# Designing a minibinder against a molybdopterin biosynthesis protein

An isoleucine on a target strand sits at the heart of this site, with the starting binder's strand running alongside it and its helix lying against it. The target is a molybdopterin biosynthesis protein from Mycobacteriaceae, possibly a single domain of it, and the binder has 87 residues.

Target sequence: MVADGNPVGEALHDAVNAGVDVIITSGGTGISPTDTTPEHTVAVLDYVIPGLADAIRRSGLPKVPTSVLSRGVCGVAGRTLIINLPGSPGGVRDGLGVLADVLDHALEQIAGGDHPR

Starting binder: MKLIDRLEIKRGKLEAELKIFYNEEKGEYQFILEVKGRKGVKKKLIIISDILEKAEEEPTEEEKEKYRKQLEIIIDIGEKVFEILDQ

Computed backbone of the complex, before any changes:
């Protein structure tokens, strides 16, 4: 399940294979025909974390009602956490606020920690 | 993809390497920021941002400004994630 020839897909695949801990993407998550980052992300994921992606898109509400149009995903590939953020500076800032509350714990769980939570 | 530039970024406690790639298939640039952990390479972060279209022979001032804004977004993400992971 390799995204041959697509630059986002190739970068995701290479980073996962290199064993990076976190991949954050910015942009390519809207409903335009050229927005393909979620599809390339899903192609490398072992599983999705739907609640995290929902929290990120909802973080723009009510100020940015169009944030619900985001098709961004979050998930795990091997030992890597992958997070799609929107492309706008405000959307990135809001999404990082969501991540600040959960990122360390998520990475501990992915690394195989025995933390009952 | 071809690596066309590599920059070291130091901003506050953030130490990172920015790699700039050119995507021949789409004629676009891609920026990857690798953030270094405080105690070596304990946590590796890669940021993949919006791809900017290739500048023609001479980029316009609007194109240069988009490039600068994209770099600012990438570095801001790196700083924020580093702060989170630095605990």
């Amino acid at each position: 399940m390799v995204a041959d020839g697509n630059p986002v897909g190739e970068a995701l695949h290479d980073a996962v294979n290199a064993g990076v801990d976190v991949i954050i993407t910015s942009g390519g998550t809207g409903i335009s025909p050229t927005d393909t980052t979620p599809e390339h992300t899903v192609a490398v994921l072992d599983y999705v974390i739907p609640g995290l992606a929902d929290a990120i898109r909802r973080s723009g509400l009510p100020k940015v009602p169009t944030s619900v149009l985001s098709r961004g995903v979050c998930g795990v590939a091997g030992r890597t956490l992958i997070i799609n953020l929107p492309g706008s500076p405000g959307g990135v800032r809001d999404g990082l606020g969501v991540l600040a509350d959960v990122l360390d714990h998520a990475l501990e769980q992915i690394a195989g920690g025995d933390h009952p939570r | 993809m071809k690596l066309i530039d590599r920059l070291e970024i130091k901003r506050g406690k953030l130490e990172a390497e920015l790699k700039i790639f050119y995507n021949e298939e789409k004629g676009e640039y891609q920026f990857i920021l690798e953030v270094k952990g405080r105690k070596g390479v304990k946590k590796k972060l890669i940021i993949i941002s919006d791809i900017l279209e290739k500048a023609e022979e001479e980029p316009t001032e609007e194109e240069k400004e988009k490039y600068r804004k994209q770099l600012e977004i990438i570095i801001d993400i790196g700083e924020k994630v580093f702060e989170i992971l630095d605990q």

Nothing here is measured: the structures are computed, and each mutation's effect is inferred from a predicted complex.

At the start, the binder's fourth strand pairs with the target backbone from Asp21 to Ser26, while its helix reaches target residues from Pro89 to Leu103. Each variant is made from the current lead, our best design so far, and compared with it.

## 1. Leu71 to Ala

We begin in the binder's helix, where Leu71 makes no consistent contact with the target. Our model suggests that mutating it to Ala has little effect on recognition. Alanine makes no consistent contact either, so this side chain probably matters little to the interface. We keep the starting design.

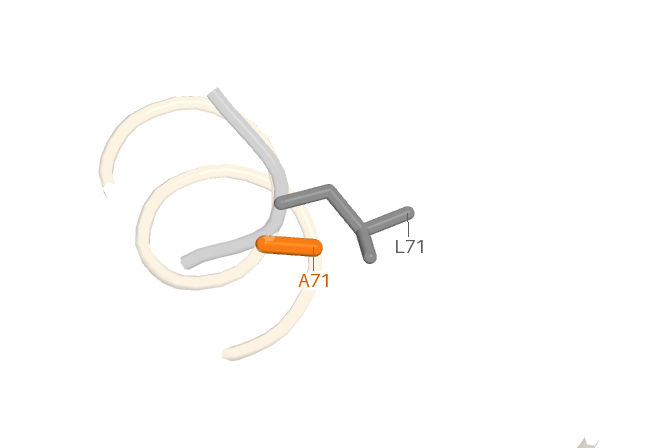
Binder Leu71 to Ala, with the old side chain gray and the new one orange; target residues, blue in these close-ups, are too distant to appear. These views use one predicted model apiece and draw its polar contacts as dashes; the discussion ignores those that don't recur across predictions.

## 2. Ile46 to Pro and Val81 to Ile

Binder Ile46, in the pairing strand, rests against target Ala15 and Val20 and makes backbone hydrogen bonds with Val22 and Ile24. Val81, in the binder's helix, grazes target Ile24, Leu96 and Leu103. In silico, the double variant's affinity is on par with the current lead's.

The pose changes, however. Pro46 has no lasting target contact, and Ile81 only brushes Leu103. Proline lacks the backbone NH used in strand pairing, so the tie may reflect an alternative docking arrangement. Neither mutation is kept.

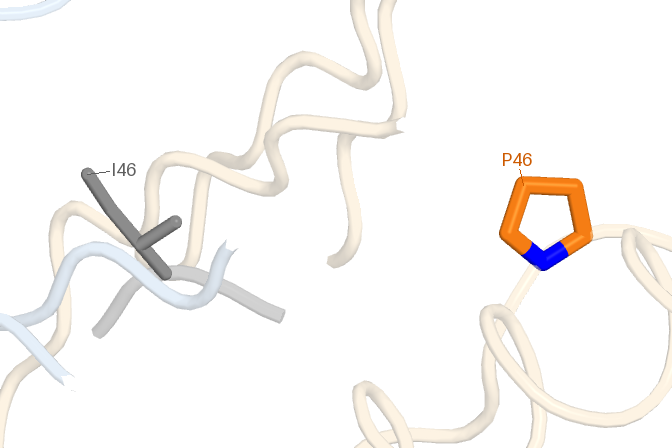
Binder Ile46 to Pro, with the earlier binder superimposed on the variant's pose and no target residue near enough to draw.

## 3. Ile48 to Asn

Further along the strand, binder Ile48 nestles against target Ala11, Leu12 and Thr25, and its backbone pairs with Ile24 and Ser26. With Asn here, recognition is predicted to be poorer. The model cannot place this variant reliably, so we cannot describe its contacts. A polar amide plausibly suits this largely hydrophobic patch badly, and Ile48 stays.

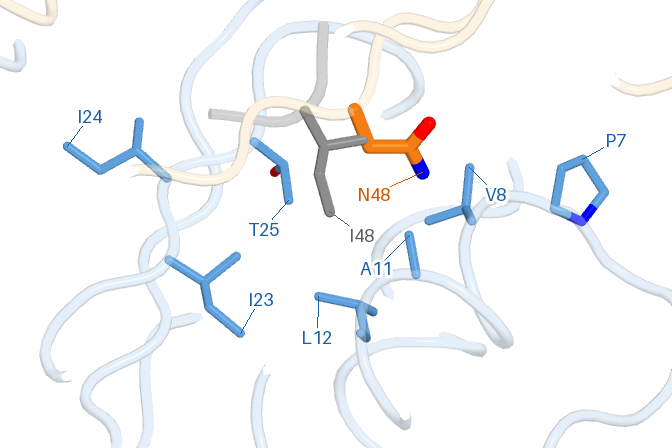
Binder Ile48 to Asn, superimposed on the earlier design's pose, near target Ala11, Leu12, Ile24 and Thr25.

## 4. Gln30 to Trp

Gln30, on the binder's third strand, lightly contacts target Pro7, Val8 and Ala11. With Trp in its place, predicted binding holds steady. The ring lies against Pro7 and Val8, so there seems to be room for bulk, but the added contact brings no clear gain. The lead is unchanged.

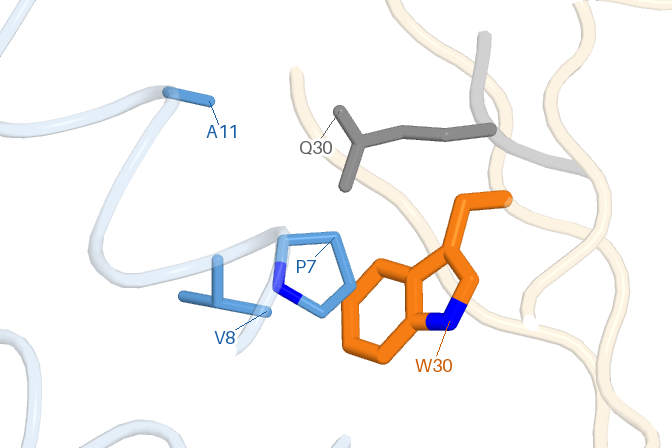
Binder Gln30 to Trp beside target Pro7, Val8 and Ala11.

## 5. Gln30 to Leu and Lys44 to Glu

Here Gln30, with its light contacts around target Pro7, changes together with binder Lys44, a strand residue that touches target Val20 and hydrogen-bonds through the backbone with Asp21 and Val22. Our model suggests that the pair enhances recognition, and this variant becomes the current lead.

Leu30 settles against Pro7, a reasonable hydrophobic match. Glu44 only skims Val22, and binder Asp50 loses its backbone bond to target Ser26. These contacts do not readily explain the gain, and we cannot assign it to either mutation.

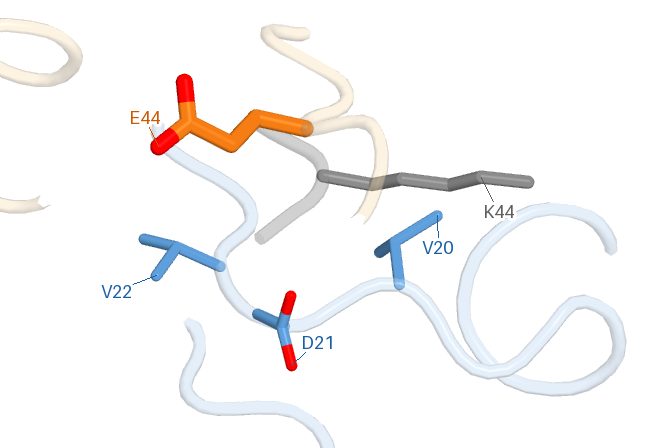
Binder Lys44 to Glu beside target Val20, Asp21 and Val22.

## 6. Lys26 to Gly and Ile47 to Leu

Binder Lys26, in a loop, grazes target Asn6. In this lead's model, binder Ile47 contacts target Ala11 and Leu12 and pairs with Ile24 and Ser26, much as Ile48 did originally, which suggests that the strand has shifted register. In silico, the double variant's affinity declines.

Gly26 has no regular target contact, Leu47 only brushes Ile24 and Thr25, and binder Ile77 loses contact with Ile24. Leucine favors strands less than isoleucine does, while glycine may loosen the loop. Either could be responsible, and both are dropped.

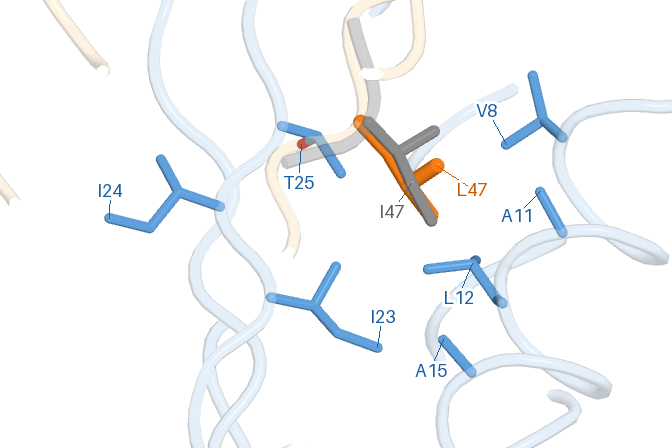
Binder Ile47 to Leu near target Ala11, Leu12, Ile24 and Thr25.

## 7. Asp76 to Glu

Back in the binder's helix, Asp76 has no persistent contact with the target. In the Glu variant, predicted recognition is better. Glu76 lies against target Arg93 and forms a salt bridge with it. The charge is unchanged, so the extra methylene probably supplies the necessary reach. We carry this mutation forward.

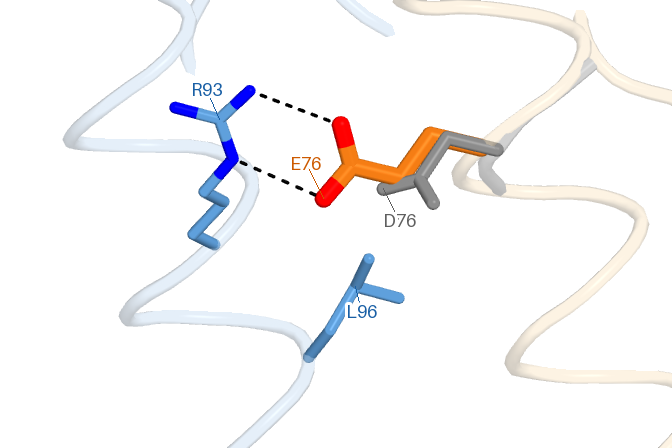
Binder Asp76 to Glu near target Arg93 and Leu96.

## 8. Leu45 to Arg

Leu45, on the binder's pairing strand, lightly touches target Val22 and Ile24. With Arg here, predicted binding deteriorates sharply.

Arg45 makes a backbone hydrogen bond with Val22, but the binder's helix loses contacts: Ile73 with target Val92, Glu76 with Arg93, and Ile77 with Ile24. A long, charged side chain beside these hydrophobic residues may disturb how the helix seats. We retain Leu45.

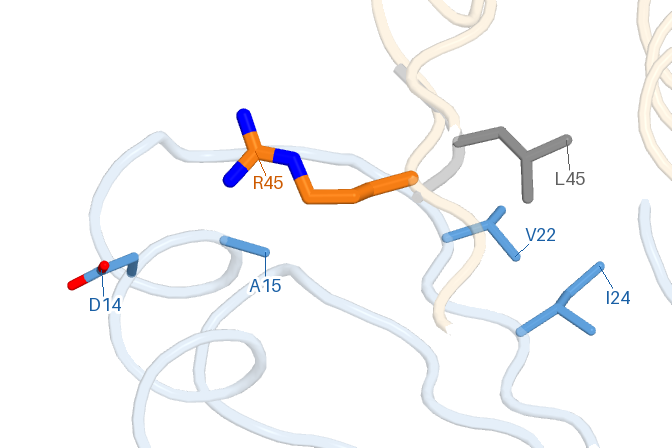
Binder Leu45 to Arg near target Asp14, Ala15, Val22 and Ile24.

## 9. Leu30 to Glu and Ile32 to Val

Both positions lie on the binder's third strand, where Leu30 rests against target Pro7 and Ile32 grazes Ala11. Our model suggests that these mutations strongly hinder recognition.

Glu30 still contacts Pro7, while Val32 has no dependable target contact. Placing a charge against a nonpolar surface may be costly, as may shortening its hydrophobic neighbor, but we cannot separate the effects. The current lead stands.

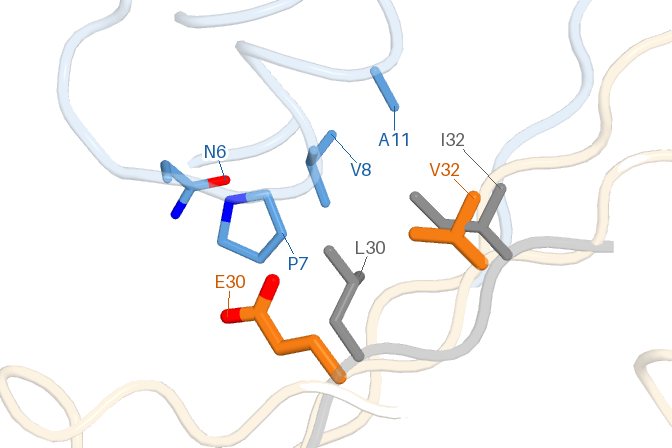
Binder Leu30 to Glu and Ile32 to Val near target Asn6, Pro7, Val8 and Ala11.

## 10. Val81 to Phe

In the current lead, Val81 of the binder's helix sits against target Ile24. In silico, the Phe variant's affinity falls steeply.

Phe81 reaches both Ile24 and Leu103. Binder Lys43 gains contact with target Asp21 and Leu107, and Glu44 gains backbone pairing with Asp21, but Ile73 loses target Val92. Perhaps the ring wedges the helix out of position. New contacts evidently need not mean a better design, and Val81 stays.

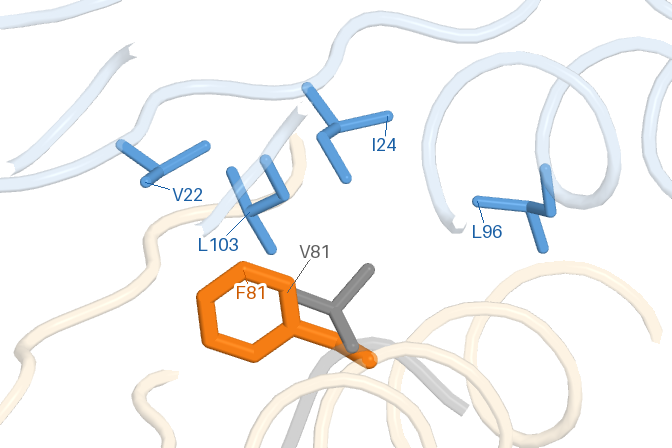
Binder Val81 to Phe among target Val22, Ile24, Leu96 and Leu103.

## 11. Ile46 to Pro

Now proline is tested alone at binder position 46, where this lead's isoleucine only brushes target Ile24. Recognition is predicted to be far poorer, and we discard the variant.

Again the pose changes and Pro46 makes no lasting target contact, consistent with proline disrupting the pairing strand. Why the earlier proline variant tied is unclear. It came from a different lead, so we cannot credit its Ile81 with a rescue.

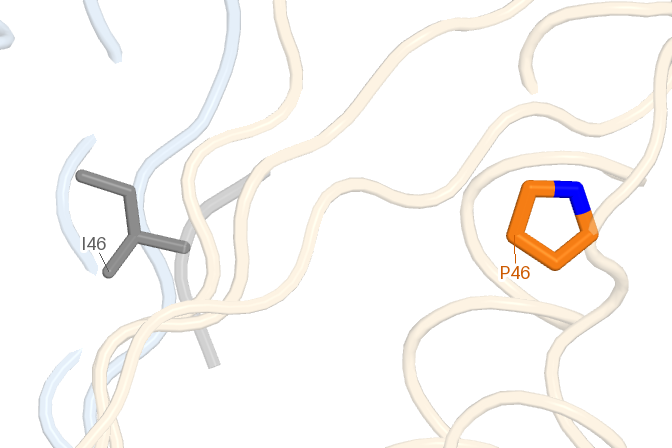
Binder Ile46 to Pro, with the earlier binder overlaid on the variant's pose and no target residue within drawing range.

## 12. Ile84 to Val

Near the end of the binder's helix, Ile84 lies against target Ala100 and Leu103. With Val here, predicted binding weakens. Valine touches the same residues but has one carbon fewer, so it probably fills this hydrophobic space less completely. We keep isoleucine.

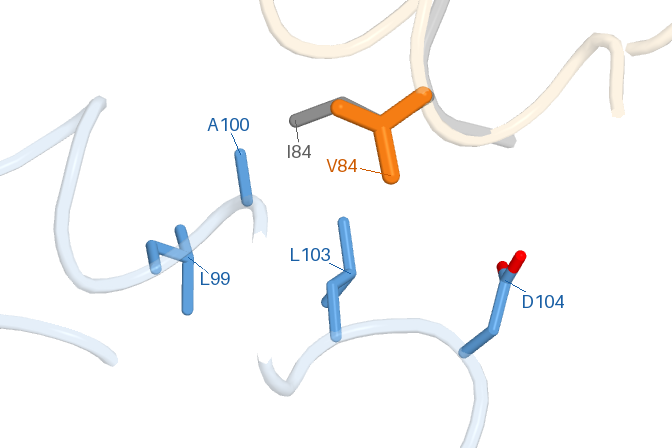
Binder Ile84 to Val near target Leu99, Ala100, Leu103 and Asp104.

## 13. Ile73 to Leu

Earlier in that helix, binder Ile73 contacts target Pro89 and Val92. Our model suggests that Leu enhances recognition, giving us a new lead. Its partners are the same, so the contacts alone do not explain the gain. Leucine's branching may fit better, or its greater helix preference may help.

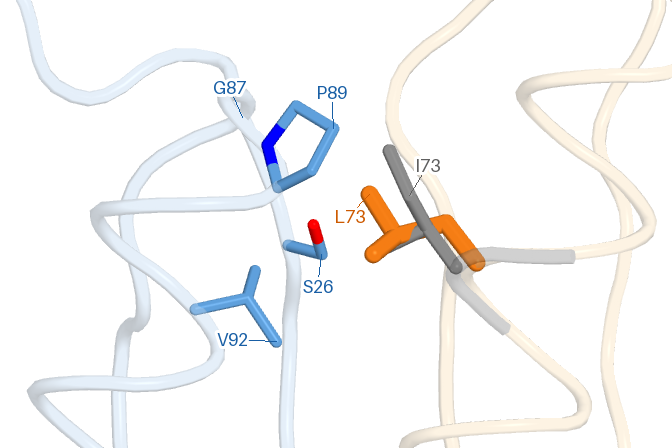
Binder Ile73 to Leu near target Ser26, Gly87, Pro89 and Val92.

## 14. Ile84 to His

We return to binder Ile84, against target Ala100 and Leu103. In silico, the His variant's affinity drops greatly, and the lead is unchanged.

His84 retains Leu103 and hydrogen-bonds to target Asp104, but loses Ala100. Elsewhere, binder Leu52 gains contact with target Thr34, while Lys80 loses Leu96. The hydrogen bond apparently cannot compensate for the lost aliphatic fit.

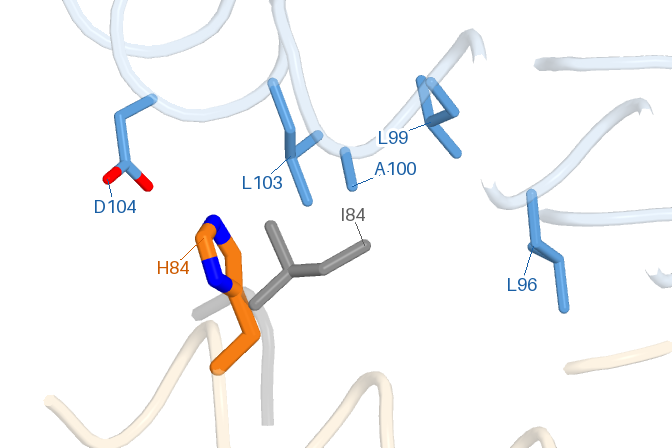
Binder Ile84 to His near target Leu96, Ala100, Leu103 and Asp104.

## 15. Ile84 to Thr

Threonine branches like binder Ile84 but would bring a hydroxyl to target Ala100 and Leu103. In this variant, predicted recognition is much poorer, so Ile84 remains.

Thr84 keeps both partners. Binder Ile48 gains contact with target Thr25, while Val81 loses Ile24. Together, the substitutions at position 84 suggest that lost bulk is costly and added polarity more so.

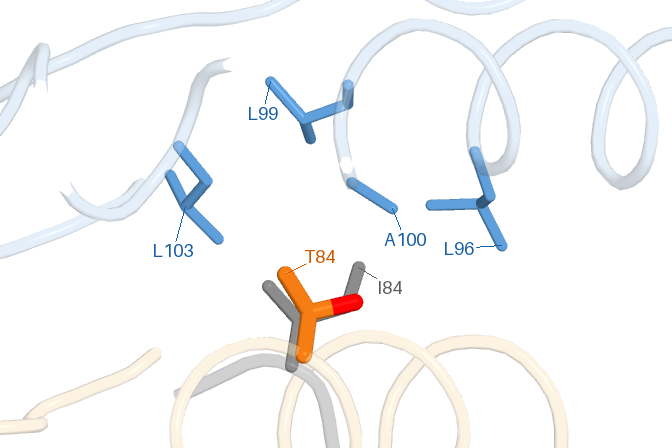
Binder Ile84 to Thr near target Leu96, Leu99, Ala100 and Leu103.

## 16. Ile46 to Thr

In this lead's model, binder Ile46 touches target Val20 and pairs through its backbone with Val22 and Ile24. With Thr here, predicted binding improves, and we adopt the mutation.

Thr46 preserves that pairing, and its contact moves from Val20 to Ala15. Unlike proline, threonine favors strands and retains the backbone NH. That could explain why it is tolerated, though its advantage over isoleucine is less clear.

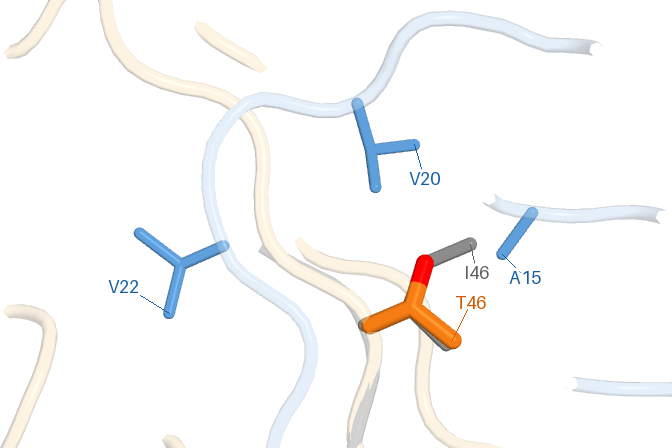
Binder Ile46 to Thr beside target Ala15, Val20 and Val22.

## What the predictions favor

The Thr46 variant is the best overall, with a confidently modelled interface and far better predicted binding than the start. It carries Gln30 to Leu, Lys44 to Glu, Ile46 to Thr, Ile73 to Leu and Asp76 to Glu.

Final binder: MKLIDRLEIKRGKLEAELKIFYNEEKGEYLFILEVKGRKGVKKELTIISDILEKAEEEPTEEEKEKYRKQLELIIEIGEKVFEILDQ

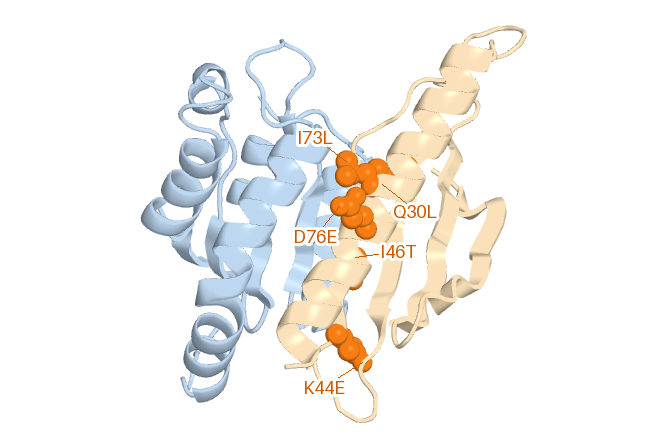
The final complex, with the target pale blue, the binder pale orange and side chains that differ from the start as orange spheres.

The predictions favor a binder strand paired with the target from Asp21 to Ser26, through the backbones of Glu44, Thr46, Ile48 and Asp50. Threonine suits binder position 46, while hydrophobic side chains suit position 45, beside target Val22, and position 48, beside Ala11 and Leu12. Binder Leu30 covers target Pro7, although its benefit was never isolated.

Along the binder's helix, they favor well-fitted aliphatic residues: Leu73 against target Pro89 and Val92, Ile77 against Ile24, Val92 and Leu96, a compact Val81 against Ile24, and Ile84 against Leu99, Ala100 and Leu103. Glutamate at binder position 76 supplies the reach to pair with target Arg93.

On the binder, they argue against proline in the pairing strand, arginine at 45, asparagine at 48, phenylalanine at 81, and smaller or polar side chains at 84.